Side-chain replacements in a minibinder against an archaeal ArsR family regulator

The starting design was a helical minibinder of 67 residues, set against an ArsR family transcriptional regulator from Archaea mainly through its first and third helices.

Target sequence: MRDLVSTFGRSPRVLVLDFLLNNSTIDYCKSDIAARTGISRATLELFWNELIKTNIITRTRKIGRAEMYKLNKELPLVQKLMKLTNKKGDKK

Starting binder sequence: MSEREKEYIKNRIQAEMFNILIKMSGFKVGSEEYKRLKREYERNIDRVAELTPDEELPGIKYELIKD

The predicted pose of the binder on its target:
């Protein structure tokens, strides 16, 4: 959702959350998230555990060695960010 | 302060505001940690507004955390 970047800029945390907000129905592994957002694995490692500890993302399943994650849509912050992106979509 | 310096500072404040939102998600709404972080987030709204004086109502887009 493009409103998140316009609201908070293009920092790595914003890029990851923007990606997950736009792709909230399926899960991704850590390396997929880094590849799809264009940030390095090293950069993602700086805040990855924080996303888990704050419950912004939750582990869904394990496929081989890959742990899969998606947004926690029950979290109030996630719900508020989804509303921010939906406001832009109402403008037609 | 130059326009480039203002933009640099604004971008850093915006990144910090988002980091604060992430941190707040780890605390209960009534906790002292949550309240402190919320005050810091709101102070940063004012700082961004100061750096964008020509923008109409610049702080409004950041009020998404209001209950």
């Amino acid at each position: 959702m493009r409103d998140l970047v316009s609201t908070f800029g293009r920092s790595p945390r914003v890029l990851v959350l923007d990606f997950l907000l736009n792709n909230s129905t399926i899960d991704y592994c850590k390396s997929d998230i880094a590849a799809r957002t264009g940030i390095s694995r090293a950069t993602l490692e700086l805040f990855w555990n924080e996303l888990i500890k704050t419950n912004i993302i939750t582990r869904t399943r394990k496929i081989g060695r890959a742990e899969m994650y998606k947004l926690n849509k029950e979290l109030p912050l996630v719900q508020k960010l989804m509303k921010l992106t939906n406001k832009k979509g109402d403008k037609k | 302060m130059s326009e480039r310096e203002k933009e640099y500072i604004k971008n850093r404040i915006q990144a910090e505001m988002f980091n604060i939102l992430i941190k707040m998600s780890g605390f209960k709404v009534g906790s002292e940690e949550y309240k402190r972080l919320k005050r810091e987030y709101e102070r940063n709204i004012d700082r961004v507004a100061e750096l964008t004086p020509d923008e109409e109502l610049p702080g409004i887009k950041y009020e998404l955390i209001k209950d």

In binder helix 1, F18 lay among target L4, F8, R13, V14, L17 and L81, while N19 hydrogen-bonded to target R13, and I22 and S25 met target I56. Target F8 was surrounded by binder Q14, M17, F18, L21, Y41 and Y62. Binder Q14 and Y62 hydrogen-bonded to the target backbone at T7, and binder K61 did so at target S6. Near the binder's C terminus, L64 touched target L84 and D67 formed a salt bridge with target K80.

All structures and outcomes here were computed rather than measured, and real binding may differ. Each round altered the best design so far, called the reference, and was judged against it.

1. With N19A and R36A in place, the binder was predicted to fall far short of the reference. In helix 1, N19 had hydrogen-bonded to target R13, whereas R36 in helix 2 had made no lasting contact. The variant could not be placed reliably on the target. Position 19 was the likelier cause, although this round could not separate the two.

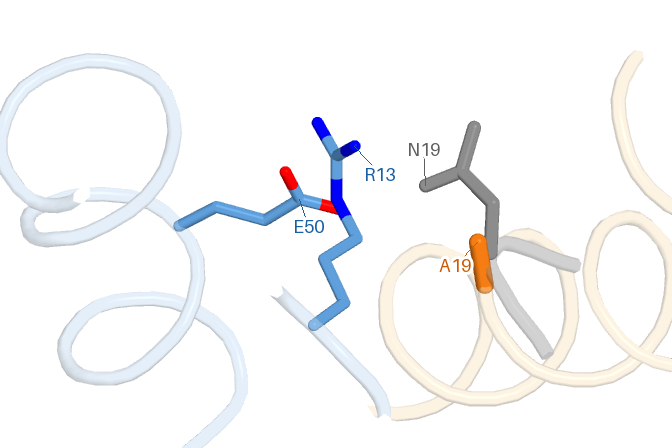
Close-up of N19A near target R13 and E50, with the old side chain gray, the new one orange and target residues blue. Dashes in these pictures mark polar contacts in a single prediction; some don't hold up in repeat predictions, and the text doesn't count them.

2. Owing to L64E and I65W, the modelled complex weakened greatly. In helix 3, L64 had rested against target L84 and I65 had only grazed target K80. No dependable arrangement emerged for the variant. Either a charge beside a leucine or the bulk of tryptophan could have been responsible.

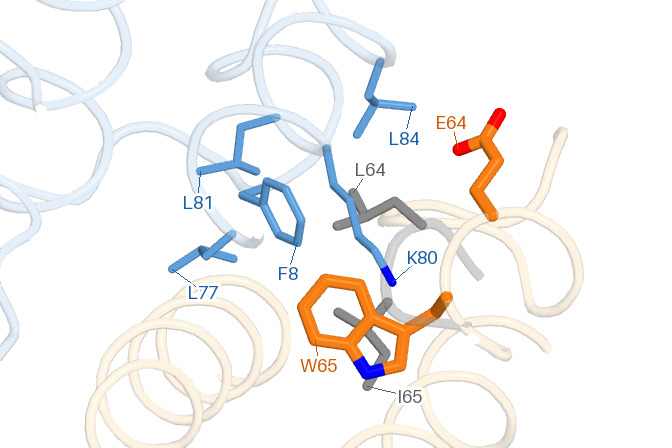
Close-up of L64E and I65W with target F8, L77, K80, L81 and L84.

3. N19A was assessed alone, and the predicted verdict was a large loss. The binder's placement again became uncertain, so this replacement was damaging even without R36A. A methyl group probably offered too little, in both reach and polarity, beside the charged side chain of target R13.

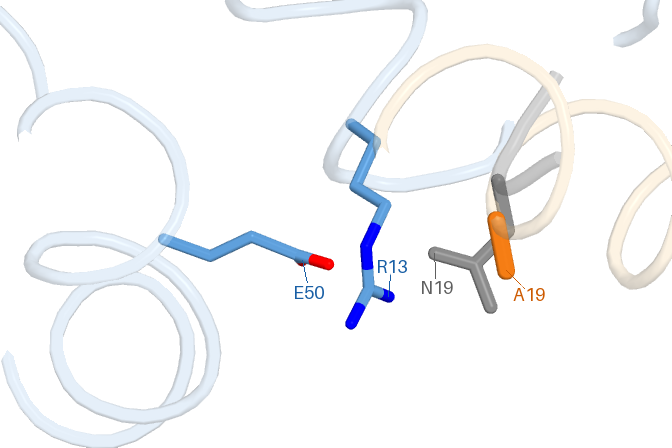
N19A laid onto the reference pose, beside target R13 and E50.

4. The F18M and I65Y replacements severely compromised predicted affinity. One removed the helix 1 ring from the hydrophobic patch around target F8, V14 and L17, and the other added a ring to helix 3 near target K80. The resulting structure was too uncertain to show which mattered more.

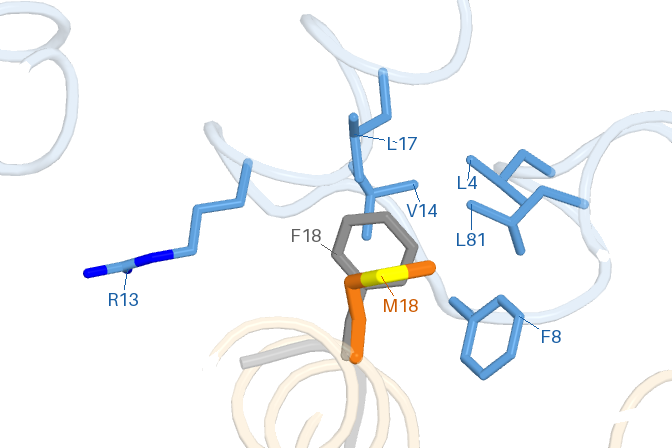
Close-up of F18M with target L4, F8, R13, V14, L17 and L81.

5. F18M on its own seemed to hurt predicted binding badly. Methionine still met target F8, V14 and L17, but not L4, R13 or L81. Elsewhere, binder N19 and K61 lost their hydrogen bonds, and binder S25 left target I56. In this setting, the slimmer, more flexible side chain apparently seated the binder less well than the ring had.

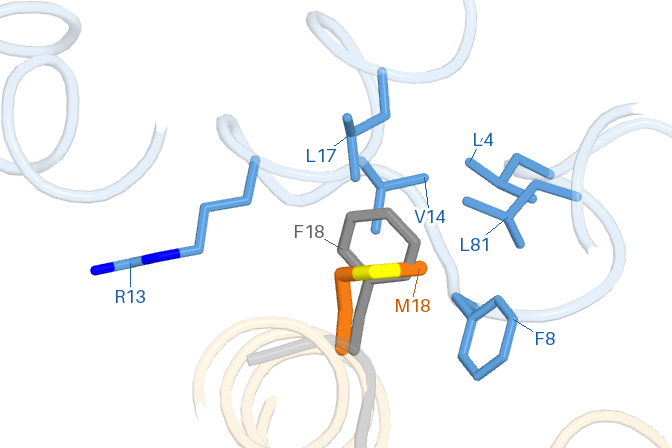
F18M among target L4, F8, R13, V14, L17 and L81.

6. With I22E in place, the binder was predicted to underperform the reference by a wide margin. This helix 1 isoleucine had lain against target R13, E50 and I56, and the variant found no convincing fit. Glutamate might have paired with the arginine, but lost nonpolar contact and repulsion from target E50 plausibly counted for more.

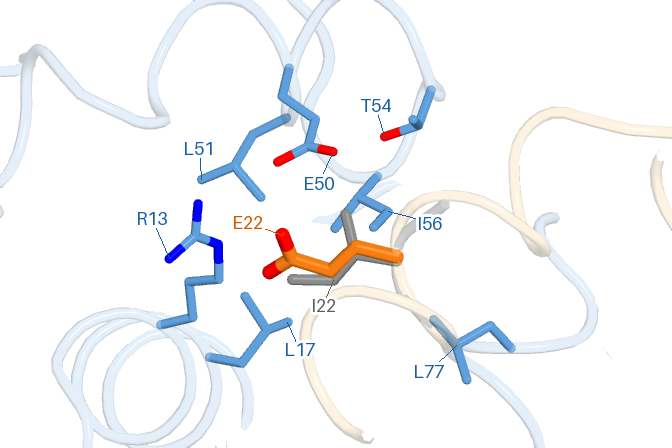
I22E laid onto the reference pose, among target residues including R13, E50, L51 and I56.

7. Owing to F18Q and S25L, both in helix 1, the computed complex became much weaker. F18 had occupied the target's hydrophobic patch and S25 had touched target I56, but their successors' contacts could not be established. A polar amide probably suited that patch poorly, though the larger leucine may have contributed.

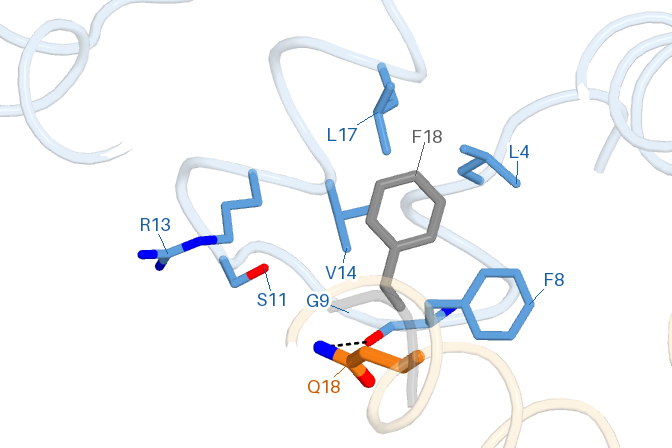
Close-up of F18Q with target residues including L4, F8, V14 and L17.

8. For Y62R, the predicted verdict was a gain. The helix 3 tyrosine had touched target T7 and F8 and hydrogen-bonded to the T7 backbone, whereas arginine kept no consistent contact. Binder K61 now reached target F8, but binder Y41 left it, and binder Q14 and K61 lost their hydrogen bonds to the target backbone. These changes did not readily explain the improvement. Y62R was carried forward in the new reference.

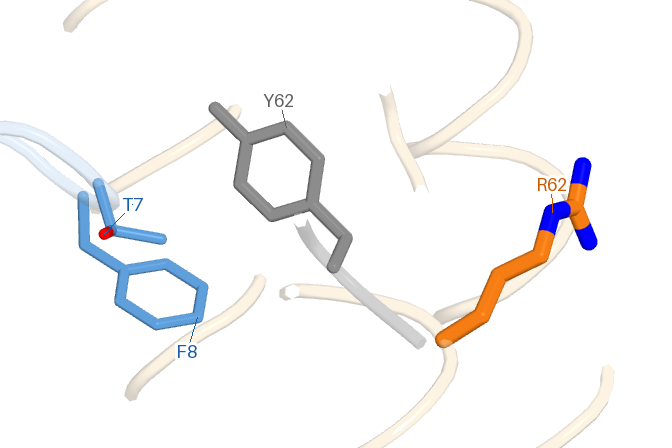
Close-up of Y62R with target T7 and F8.

9. The E63L replacement sharply reduced predicted affinity. Glutamate in helix 3 had merely brushed target K80. Leucine instead settled on target T7 and F8, while binder K61 lost both of those contacts and binder L64 lost target F8. The new hydrophobic side chain seemingly competed with its neighbours and drew the helix into a poorer position.

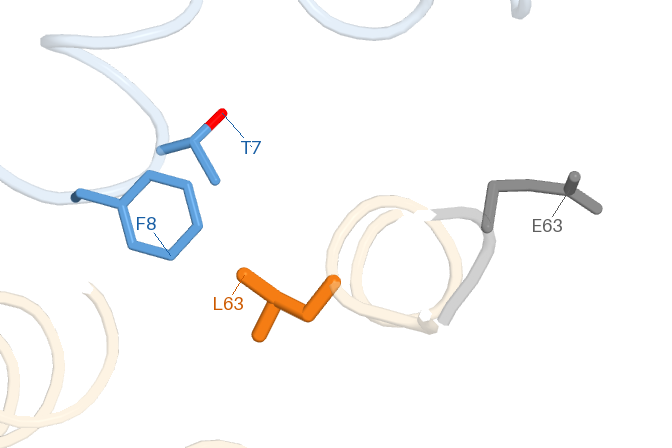
E63L with target T7 and F8, the reference binder laid onto the new pose.

10. L21N appeared to do serious harm to predicted binding. From helix 1, leucine had bridged target F8 and L77, and with asparagine the binder had no well-defined position. Both partners were nonpolar, so an amide between them would probably have shed water without gaining hydrogen bonds in return.

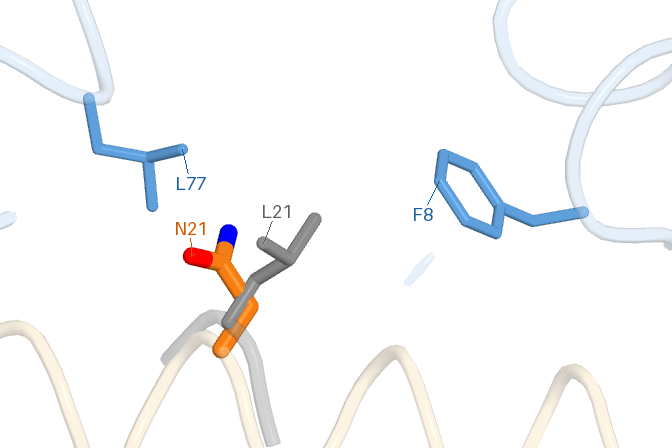
L21N laid onto the reference pose, beside target F8 and L77.

11. With E63D in place, the binder roughly matched the reference in the prediction. Aspartate, like glutamate, only skimmed target K80. Shortening a peripheral side chain while keeping its charge evidently disturbed little, and the replacement was not retained.

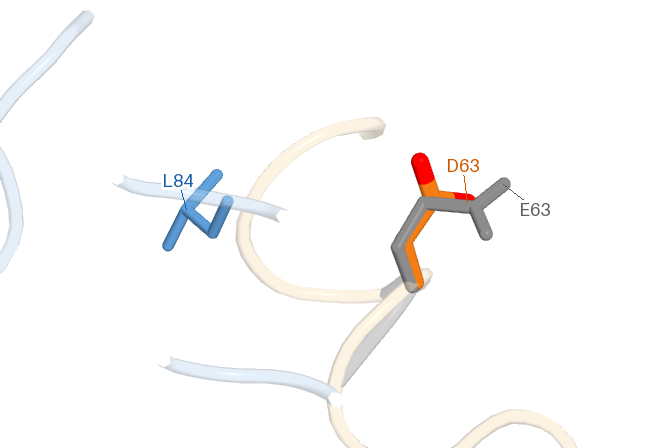
Close-up of E63D with target L84.

12. Owing to L64A, the modelled complex weakened markedly. In the reference carrying Y62R, this helix 3 leucine contacted target F8, K80, L81 and L84. Alanine was presumably too short to span that surface, and the variant gave no trustworthy binding geometry.

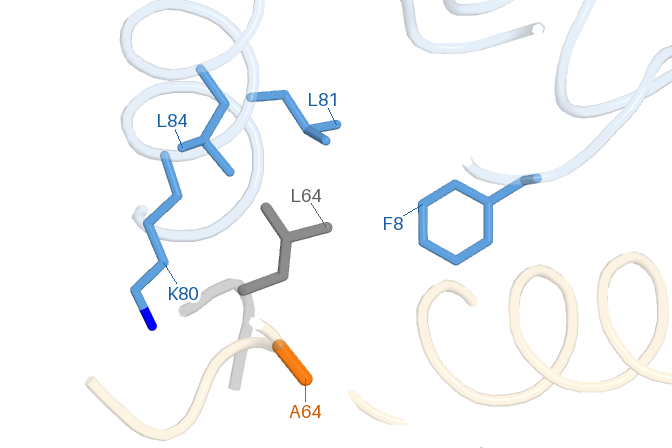
L64A laid onto the reference pose, with target F8, K80, L81 and L84.

13. I22A was evaluated next, and the computed verdict was a heavy loss. Isoleucine had fitted against target R13, E50, L51 and I56, and alanine left the binder's placement unresolved. Since both alanine and glutamate had fared badly, the position appeared to need nonpolar bulk.

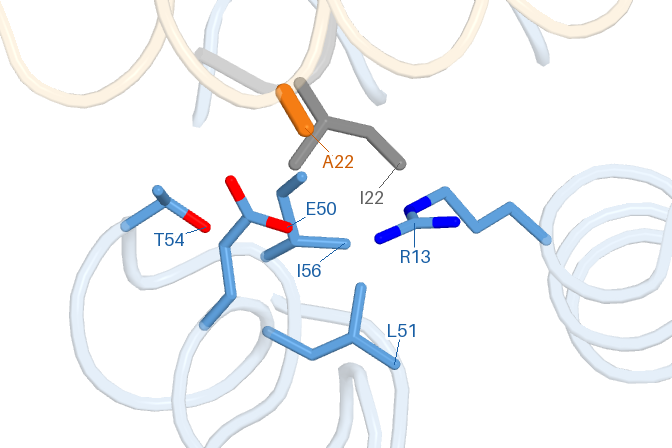
I22A laid onto the reference pose, with target R13, E50, L51, T54 and I56.

14. The L64T replacement greatly lowered expected affinity. Leucine's contacts with target F8, K80, L81 and L84 gave way to an uncertain structure. Threonine, though larger than alanine, was probably still too short and too polar, and its branching near the backbone may have suited the helix poorly.

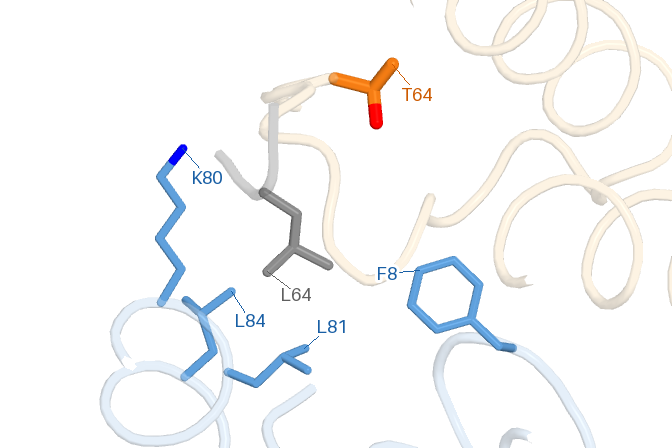
L64T laid onto the reference pose, with target F8, K80, L81 and L84.

15. F18Y looked very damaging to predicted binding. Phenylalanine had sat among target L4, F8, R13, V14 and L17, and the tyrosine variant could not be positioned with any certainty. The only addition was a hydroxyl, suggesting that the patch lacked either room or a hydrogen-bonding partner for it.

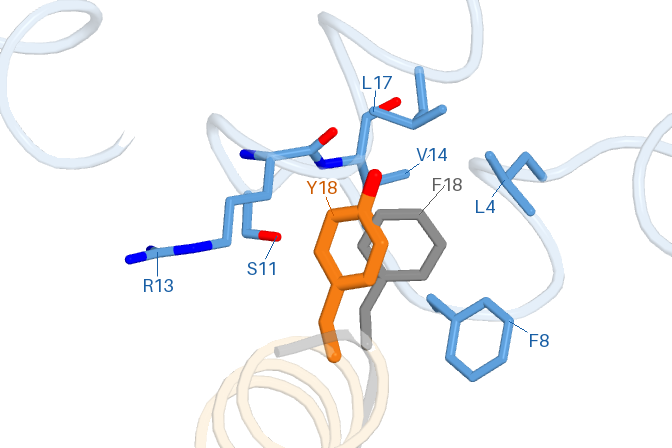
F18Y laid onto the reference pose, with target L4, F8, S11, R13, V14 and L17.

16. With L64Y in place, the binder was predicted to perform far below the reference. Tyrosine held none of leucine's contacts. Binder S25 moved from target I56 to L77 and binder Y41 regained target F8, while binder N19 lost its hydrogen bond and binder I22 parted from target L51. The ring apparently did not fit where leucine had, and the wider interface shifted.

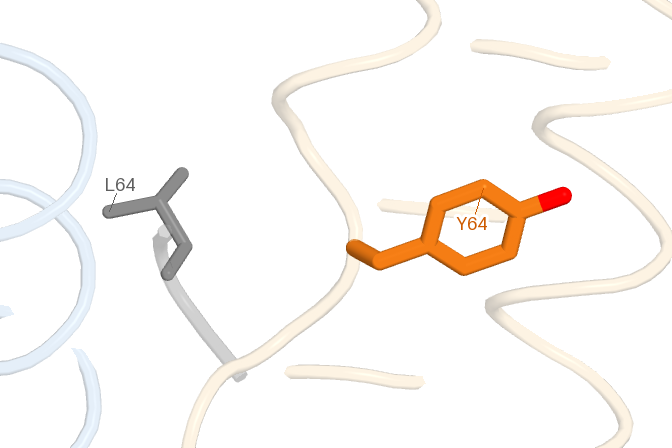
Close-up of L64Y, the reference binder laid onto the new pose.

17. Owing to F18M and K61Y together, the modelled complex strengthened. M18 kept phenylalanine's contacts with target L4, F8, V14 and L17, losing target R13. In helix 3, Y61 lay against target T7 and F8, as lysine had, and added a hydrogen bond to the T7 backbone. Binder Q14 recovered its own bond to that backbone, binder I22 reached target L17, and D54 in a binder loop formed a salt bridge with target R2. Methionine had done badly in rounds 4 and 5, so its acceptance here probably depended on Y61, R62 or both, although K61Y was never tried alone. Both replacements entered the reference.

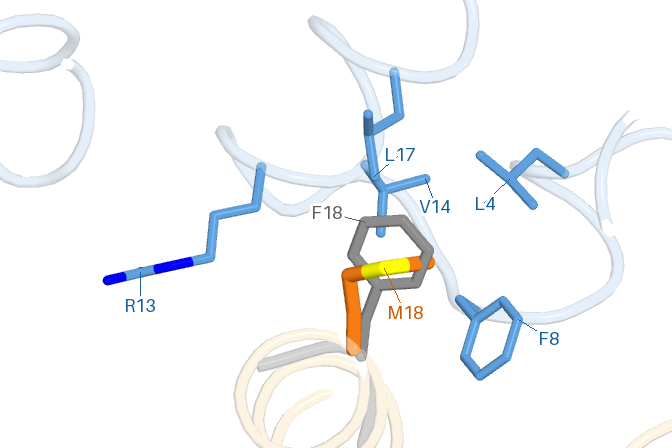
Close-up of F18M with target L4, F8, R13, V14 and L17.

18. For N19S with Y41F, the predicted verdict was neutral. Serine stayed against target R13 without asparagine's hydrogen bond, and F41 in helix 2 rested on target F8, which tyrosine had scarcely reached. The bond was therefore dispensable in this setting. Serine may have preserved enough polar contact where alanine had not, or F41 may have offset a loss. Neither replacement was kept.

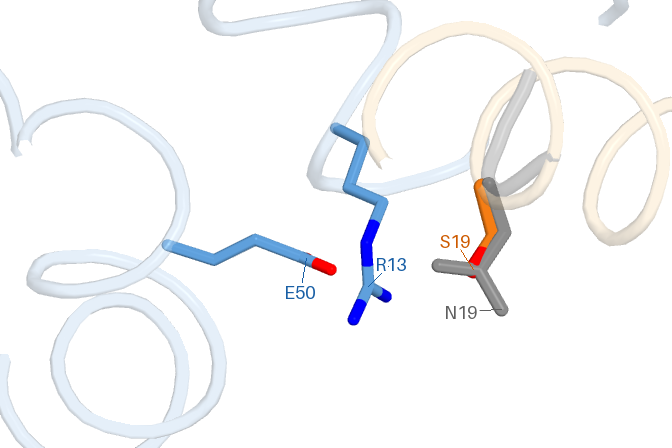
Close-up of N19S with target R13 and E50.

The best design came from round 17 and carried F18M, K61Y and Y62R. It was predicted to be far better than the starting design, and its interface was modelled with confidence.

Final binder sequence: MSEREKEYIKNRIQAEMMNILIKMSGFKVGSEEYKRLKREYERNIDRVAELTPDEELPGIYRELIKD

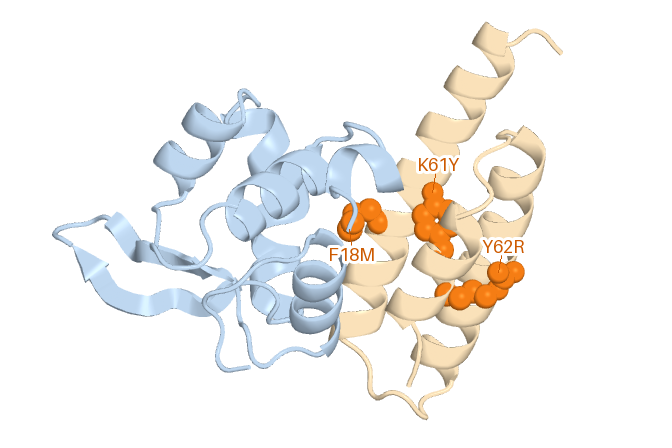
The whole final complex, with the target pale blue, the binder pale orange and side chains that differ from the start as orange spheres.

The predictions favored a binder that enclosed target F8 and covered the adjoining hydrophobic surface, chiefly through positions 18, 21, 22 and 64. Leucine at 21 and 64 and isoleucine at 22 outperformed every alternative tried. Position 18 called for a sizeable nonpolar side chain, either phenylalanine or, in the company of binder Y61 and R62, methionine. Around this core, the favored design hydrogen-bonded to the target T7 backbone through binder Q14 and Y61, and met target R2 with the acidic binder residues D54 and E56. Facing target R13, binder position 19 suited a small polar side chain, asparagine or, alongside Y41F, serine.

The predictions argued against glutamine or tyrosine at binder position 18, alanine at 19, asparagine at 21, a shortened or acidic side chain at 22, and a smaller, polar or aromatic one at 64. Position 63 was best left acidic and at the margin, since leucine there displaced its neighbours from the target.